# Editing a minibinder against allograft inflammatory factor 1

A tyrosine stands among the isoleucines and methionines of a helix near the C-terminal tail of allograft inflammatory factor 1, the target of this 64-residue minibinder. All structures and binding outcomes here are computer predictions, not measurements.

Target sequence: MNPQGGKAYGALKVQQEELLDSLNKEFLESPKYSTDEDLAEKLELFKKKYMEFDLNAQGDIDIMALKRMLEKLGAAKTHLELKKMITEITGGMRETINYRDFVSMMLGKRSAILKIILMYEKMKEKEELPTGPAPKRTVADLP

Starting binder: SERERRRRLLRKRIRIFEELAEEARTKEDREAALKIYRKFIARLGEEEYREASGDFEEFKRRFQ

Predicted starting complex, target first:
């Protein structure tokens, strides 16, 4: 459910962000990622990207939040495909993606489909390379 | 120069897609990464597109 009241919604979002800030602090202190340069900058971007999803009450990305995000990005997926994506990211242990799963996906050496889509969208936001007239060589939609 | 800046930026962005493809766990994920790489270079101006298309085909062959 997506509450429409500004006060209640704002309080929930502040709580969610505070929890993610706490998790990011834990990641910054973790030896697992100690060699990752710019880790603090990356974690801040991951938090912002994660919060763009319609997080459920537990602060996790469920299948409907994933579906809605991918529809927004023009990468709509079937229910079976969405389940496969979640399984890929969580290792099959959960039916929702939590923030630890999300960070592990984004920093890891295995390129999940969701990571690939999100990285493409990130590059569209930073700096666009100039293009000529409308391209005549259209490529199919996102995977 | 502006031309050099654009080439450096292009190379950096292409390297990201190459890494996504190299690190893909399954054939399906690799094809997804290659598709996004192609989609990115399709947005370039004609001269850069021509050069990047050659690089893409060469990169793709390394996975055959």
């Amino acid at each position: 459910m997506n509450p429409q009241g500004g006060k209640a919604y704002g309080a929930l979002k502040v709580q969610q962000e505070e929890l993610l800030d706490s998790l990011n602090k834990e990641f910054l202190e973790s030896p697992k990622y100690s060699t990752d340069e710019d880790l603090a900058e990356k974690l801040e971007l991951f938090k912002k990207k994660y919060m763009e999803f319609d997080l459920n009450a537990q602060g996790d990305i469920d299948i409907m939040a994933l579906k809605r995000m991918l529809e927004k990005l023009g990468a709509a997926k079937t229910h079976l495909e969405l389940k496969k994506m979640i399984t890929e990211i969580t290792g099959g242990m959960r039916e929702t993606i939590n923030y630890r799963d999300f960070v592990s996906m984004m920093l890891g050496k295995r390129s999940a489909i969701l990571k690939i889509i999100l990285m493409y969208e990130k590059m569209k936001e930073k700096e666009e390379l100039p293009t000529g007239p409308a391209p005549k060589r259209t490529v199919a939609d996102l995977p | 120069s502006e031309r050099e800046r654009r080439r450096r930026l292009l190379r950096k962005r292409i390297r990201i897609f190459e890494e996504l493809a190299e690190e893909a766990r399954t054939k399906e994920d690799r094809e997804a990464a290659l598709k996004i790489y192609r989609k990115f270079i399709a947005r370039l101006g004609e001269e850069e597109y021509r050069e990047a298309s050659g690089d893409f085909e060469e990169f793709k062959r390394r996975f055959q």

Each variant is made from the parent sequence, the best design so far. The starting binder has no reliably modelled position on the target.

## R13Y

Following R13Y, how does binding compare with the parent sequence?

Prediction: It is expected to be worse. An aromatic ring replaces a positive charge in binder helix 1, but neither design docks reliably, so contacts cannot explain the loss.

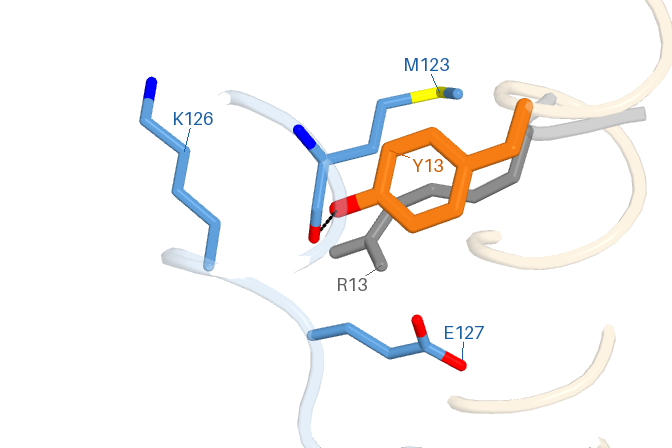
R13Y near target Met123, Lys126 and Glu127, with the old side chain gray, the new one orange and target residues blue. The close-ups each come from a single predicted structure, whose polar contacts are dashed; only those that persist from model to model count as bonds in the text.

## R43E

Does R43E leave affinity intact?

Prediction: No, computed affinity drops. The edit reverses a charge in binder helix 2, and the binder's placement remains uncertain. Arg43 stays.

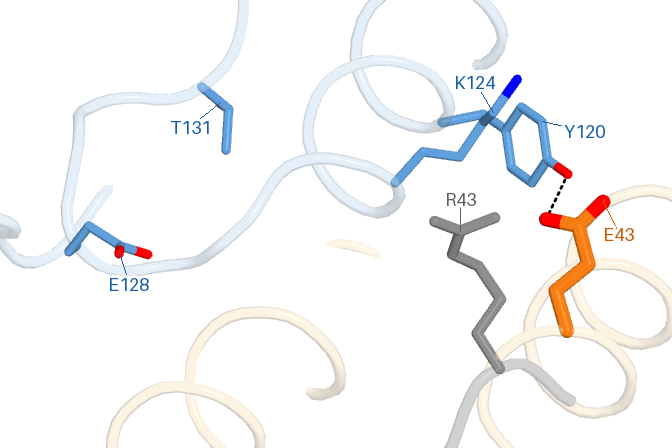
R43E with target Tyr120, Lys124 and Glu128.

## I16Y and I36A

How would binding shift with I16Y and I36A?

Prediction: It would likely weaken. Binder helix 1 gains a ring and helix 2 loses hydrophobic bulk. Neither edit can be singled out, and both are dropped.

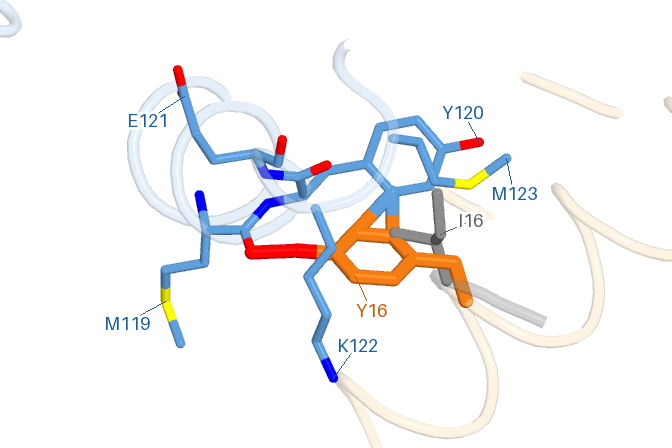
I16Y with target Met119, Tyr120 and Met123, the old binder overlaid on the new pose.

## K35Q

Would the K35Q variant bind better or worse than the parent sequence?

Prediction: Worse, as modelled. Glutamine removes a positive charge from binder helix 2, with no dependable contacts to show why that matters.

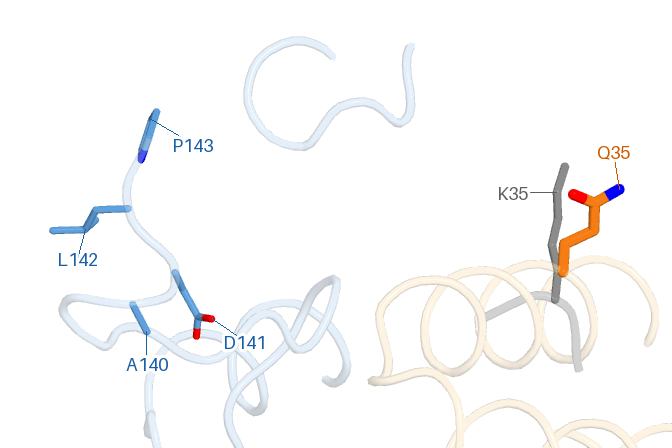
K35Q with target Asp141, Leu142 and Pro143.

## R13V and F17E

Do R13V and F17E raise binding?

Prediction: They don't; they lower predicted binding. Binder helix 1 loses an aromatic ring and becomes more negative, still without a settled position on the target.

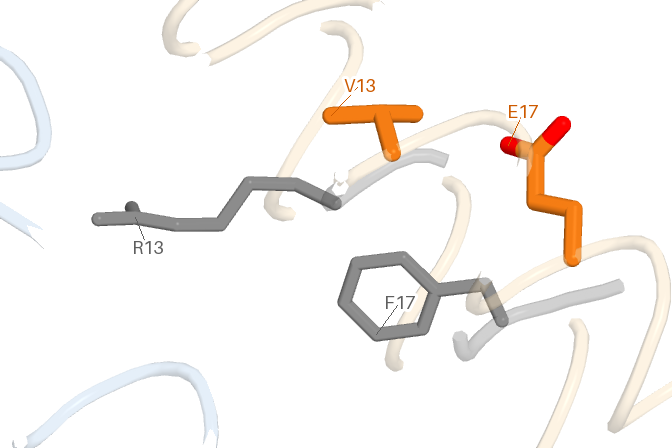
R13V and F17E, the old binder overlaid on the new pose, with no target residue near enough to draw.

## Y49F

After Y49F, how does the binder compare with the parent sequence?

Prediction: It is computed to bind worse. Only a hydroxyl leaves binder helix 3, and the docking is too uncertain to identify any partner for it.

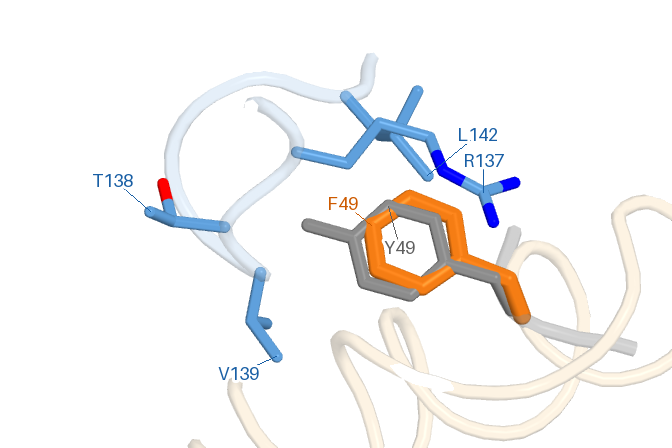
Y49F with target Arg137, Val139 and Leu142, the old binder overlaid on the new pose.

## R6E

Is affinity preserved with R6E?

Prediction: No, modelled affinity falls. This charge reversal in binder helix 1 yields no trustworthy interface to interpret. The starting binder remains the parent sequence.

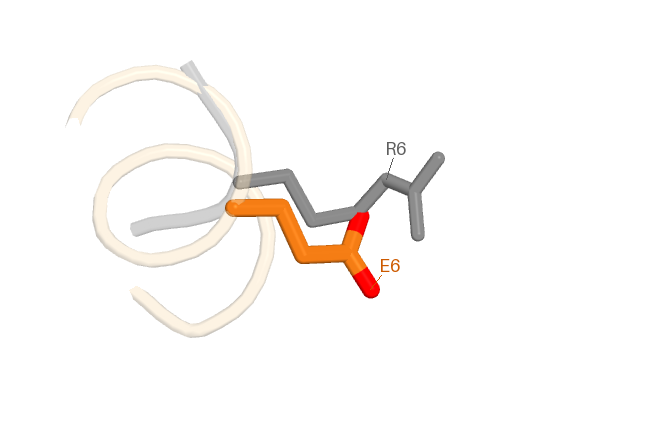
R6E, the old binder overlaid on the new pose, with no target residue within drawing range.

## E23N and D29S

How would binding change if the binder took on E23N and D29S?

Prediction: It would probably strengthen greatly. The binder now adopts a well-defined pose. Its Asn23, in helix 1, rests against target Lys109 and forms a backbone-to-backbone hydrogen bond with target Ser111. Its Ser29, in helix 2, just grazes target Glu88, Ser111, Ile113 and Ile116.

Shedding negative charge may ease the approach to that glutamate and the hydrophobic isoleucines, though neither edit can take the credit alone. Both are carried forward.

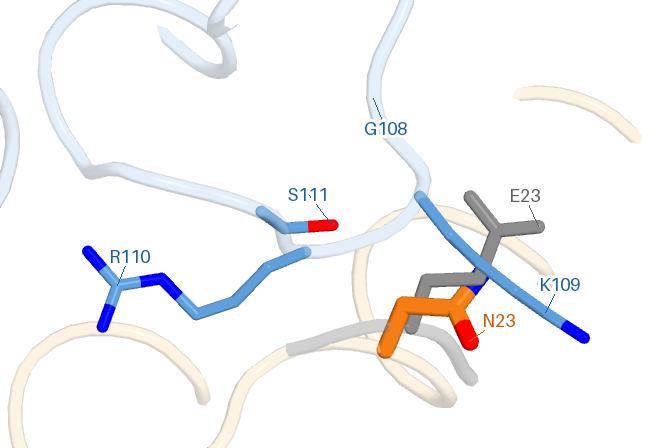
E23N with target Lys109, Arg110 and Ser111.

## F40Y

Would the F40Y variant bind better or worse than the parent sequence?

Prediction: Neither; expected binding is about the same. In binder helix 2, Phe40 only brushes target Tyr120, whereas tyrosine packs against it and hydrogen-bonds to target Glu127.

The pose shifts, giving binder Arg13 a salt bridge to target Glu127 but separating binder Ile36 from target Ile116 and binder Leu44 from target Arg137. Gains and losses plausibly cancel, and Phe40 stays.

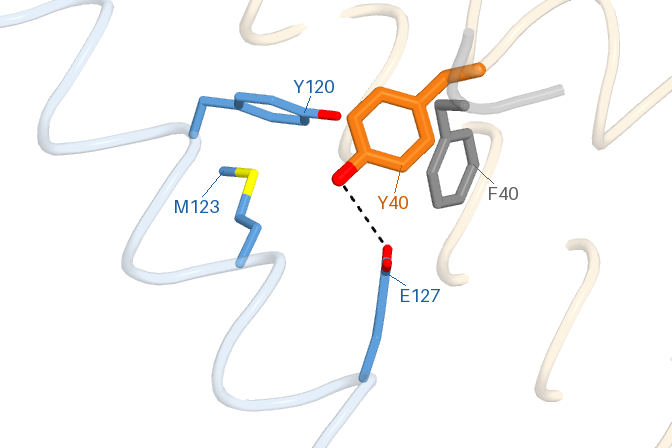
F40Y with target Tyr120, Met123 and Glu127, the old binder overlaid on the new pose.

## N23L and E28F

Do N23L and E28F raise binding?

Prediction: They don't; computed binding falls sharply. In the parent sequence, Asn23 meets target Lys109, and Glu28 in helix 2 lies against target Ile113. With both made hydrophobic, the binder no longer docks convincingly. This region may prefer polar side chains, but either edit could be responsible. Neither is kept.

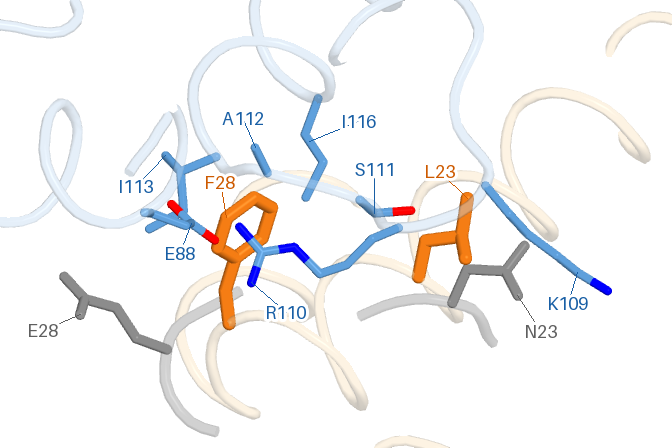
N23L and E28F with target Lys109, Ser111 and Ile113, the variant overlaid on the parent's pose.

## A33V

Following A33V, how does binding compare with the parent sequence?

Prediction: It is expected to be better. Ala33 in binder helix 2 scarcely reaches target Ile116, while valine packs against it. The two added methyl groups probably fill a hydrophobic gap, outweighing the lost contact between binder Leu20 and target Met119. Val33 is carried forward.

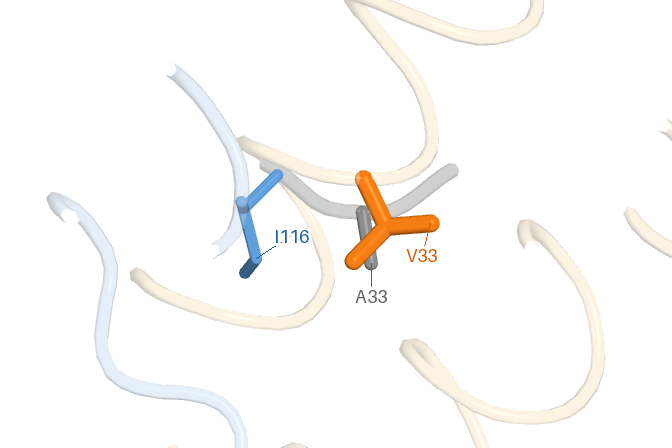
A33V with target Ile116.

## I36V

Does I36V leave affinity unchanged?

Prediction: No, modelled affinity actually increases. Valine, one carbon smaller, keeps isoleucine's contacts with target Ile116 and Tyr120. Binder Phe40, a turn along helix 2, now packs against that tyrosine too, suggesting that the trim lets the helices fit more closely. Val36 joins the parent sequence.

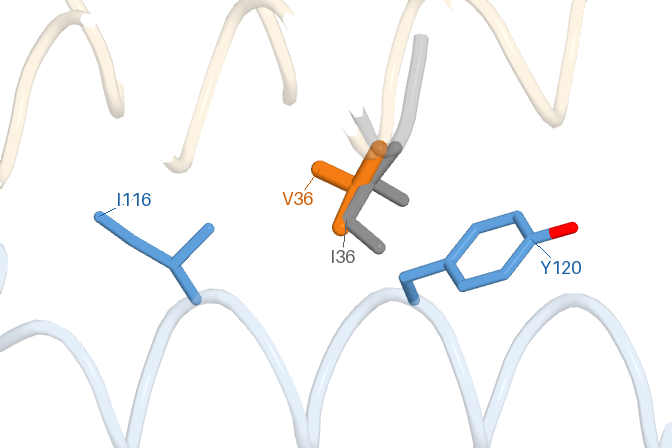
I36V with target Ile116 and Tyr120.

## R38N and A42S

How would binding shift with R38N and A42S?

Prediction: It would probably hold about level. In binder helix 2, Arg38 lies against target Val139 and Leu142 and hydrogen-bonds to the backbone of target Leu142 and Pro143. Binder Ala42 touches target Arg137.

Neither replacement keeps a steady contact, the pose moves, and packing against target Glu128 and Leu129 is lost. The contacts do not explain why this costs so little. The edits are not kept.

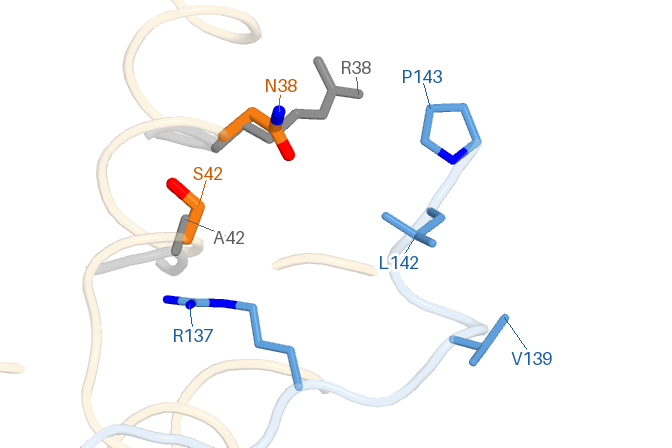
R38N and A42S with target Arg137, Val139, Leu142 and Pro143.

## R13F and L20N

Would a variant with R13F and L20N bind better or worse than the parent sequence?

Prediction: Far worse, as computed. In binder helix 1, Phe13 keeps arginine's contact with target Met123 and adds target Met119. Binder Asn20 retains the backbone hydrogen bond to target Ser111 and adds others to target Lys115 and the Ala112 backbone.

However, the pose shifts: binder Leu9 leaves target Glu128 and Leu129, and binder Ile16 leaves target Met123. Those losses, or a polar amide pressed against target Ile116, may outweigh the new bonds. Both edits are dropped.

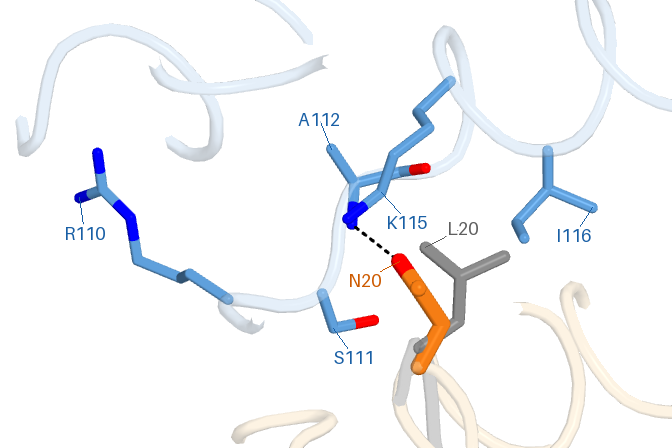
L20N with target Ser111, Ala112, Lys115 and Ile116, the old binder overlaid on the new pose.

## A24H

Does A24H raise binding?

Prediction: It doesn't; it lowers predicted binding steeply. Ala24, in the loop after binder helix 1, lightly touches target Ser111, and with histidine no reliable pose remains. The ring may be too bulky for this turn, so alanine stays.

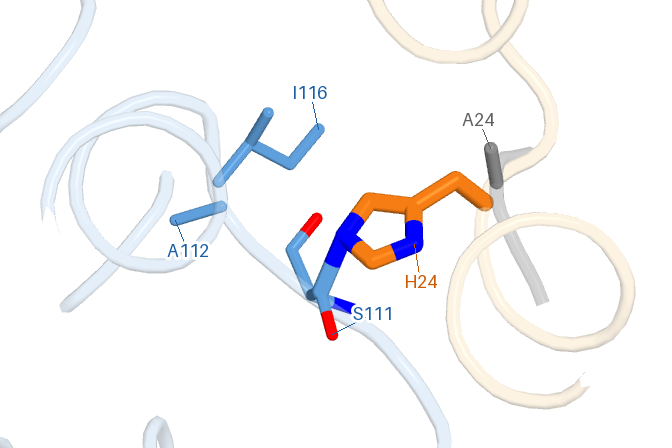
A24H with target Ser111, Ala112 and Ile116.

## N23D

After N23D, how does the binder compare with the parent sequence?

Prediction: It is expected to bind comparably. Aspartate keeps the packing against target Lys109 and the backbone bond to target Ser111, and adds a salt bridge to the lysine. Contacts with target Glu128, Leu129 and Pro130 lapse elsewhere, perhaps offsetting the gain. Asn23 stays in the binder.

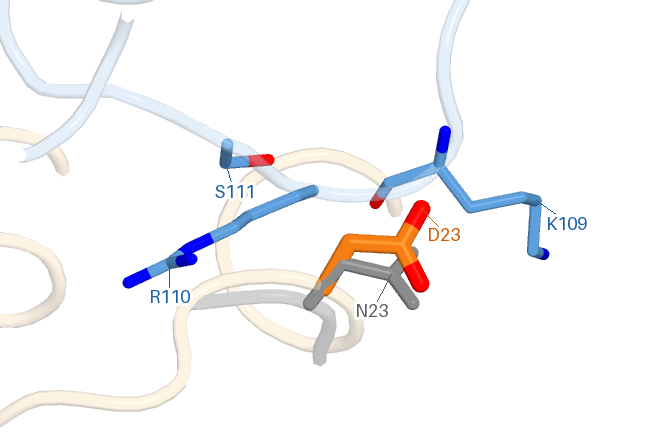
N23D with target Lys109, Arg110 and Ser111.

## E46D and Y49F

Do E46D and Y49F leave affinity intact?

Prediction: Yes, computed affinity holds. In binder helix 3, the shorter acid still forms a salt bridge with target Arg137, and phenylalanine still lies against target Arg137 and Leu142. Charge and ring appear sufficient here, although Y49F alone fares worse in the starting binder. Some packing against target Glu128 and Leu129 is lost, and the parent sequence is unchanged.

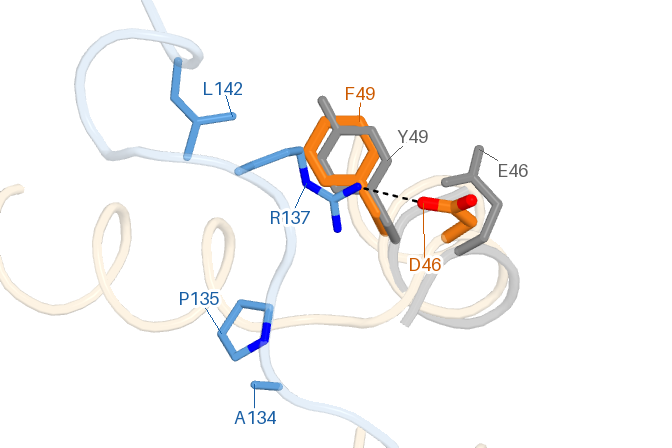
E46D and Y49F with target Pro135, Arg137 and Leu142.

## What the target wants

The best design carries E23N, D29S, A33V and I36V. It has a confidently modelled interface and is predicted to bind far better than the start.

Final binder: SERERRRRLLRKRIRIFEELAENARTKESREAVLKVYRKFIARLGEEEYREASGDFEEFKRRFQ

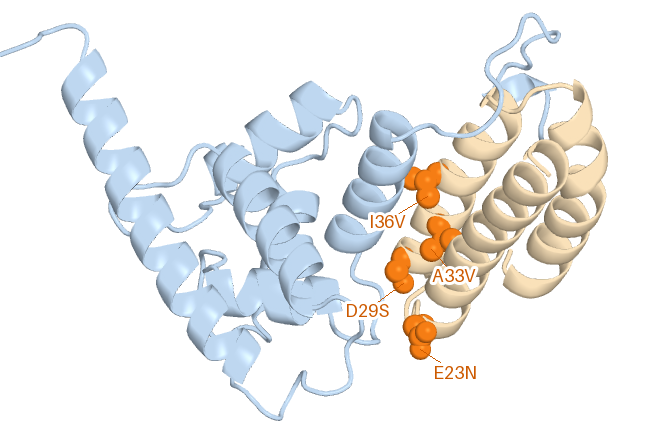
The whole final complex, target pale blue and binder pale orange, with side chains that differ from the start as orange spheres.

The predictions favor a closely fitted hydrophobic face against the target helix bearing Ile116, Tyr120 and Met123. Valine suits binder positions 33 and 36, with Ile16, Phe17 and Phe40 extending that face. Near target Lys109 to Ile113, they favor compact binder residues: asparagine or aspartate at 23, together with serine at 29 and alanine at 24.

Along the target's tail, an acid at binder position 46 and an aromatic ring at 49 meet target Arg137, while binder Arg38 appears replaceable despite its hydrogen bonds. The predictions argue against bulk at 24, hydrophobic residues at 23 and 28 together, and pairing an aromatic at 13 with a polar residue at 20. Extra hydrogen bonds or salt bridges bring no predicted gain in the variants that give up packing elsewhere.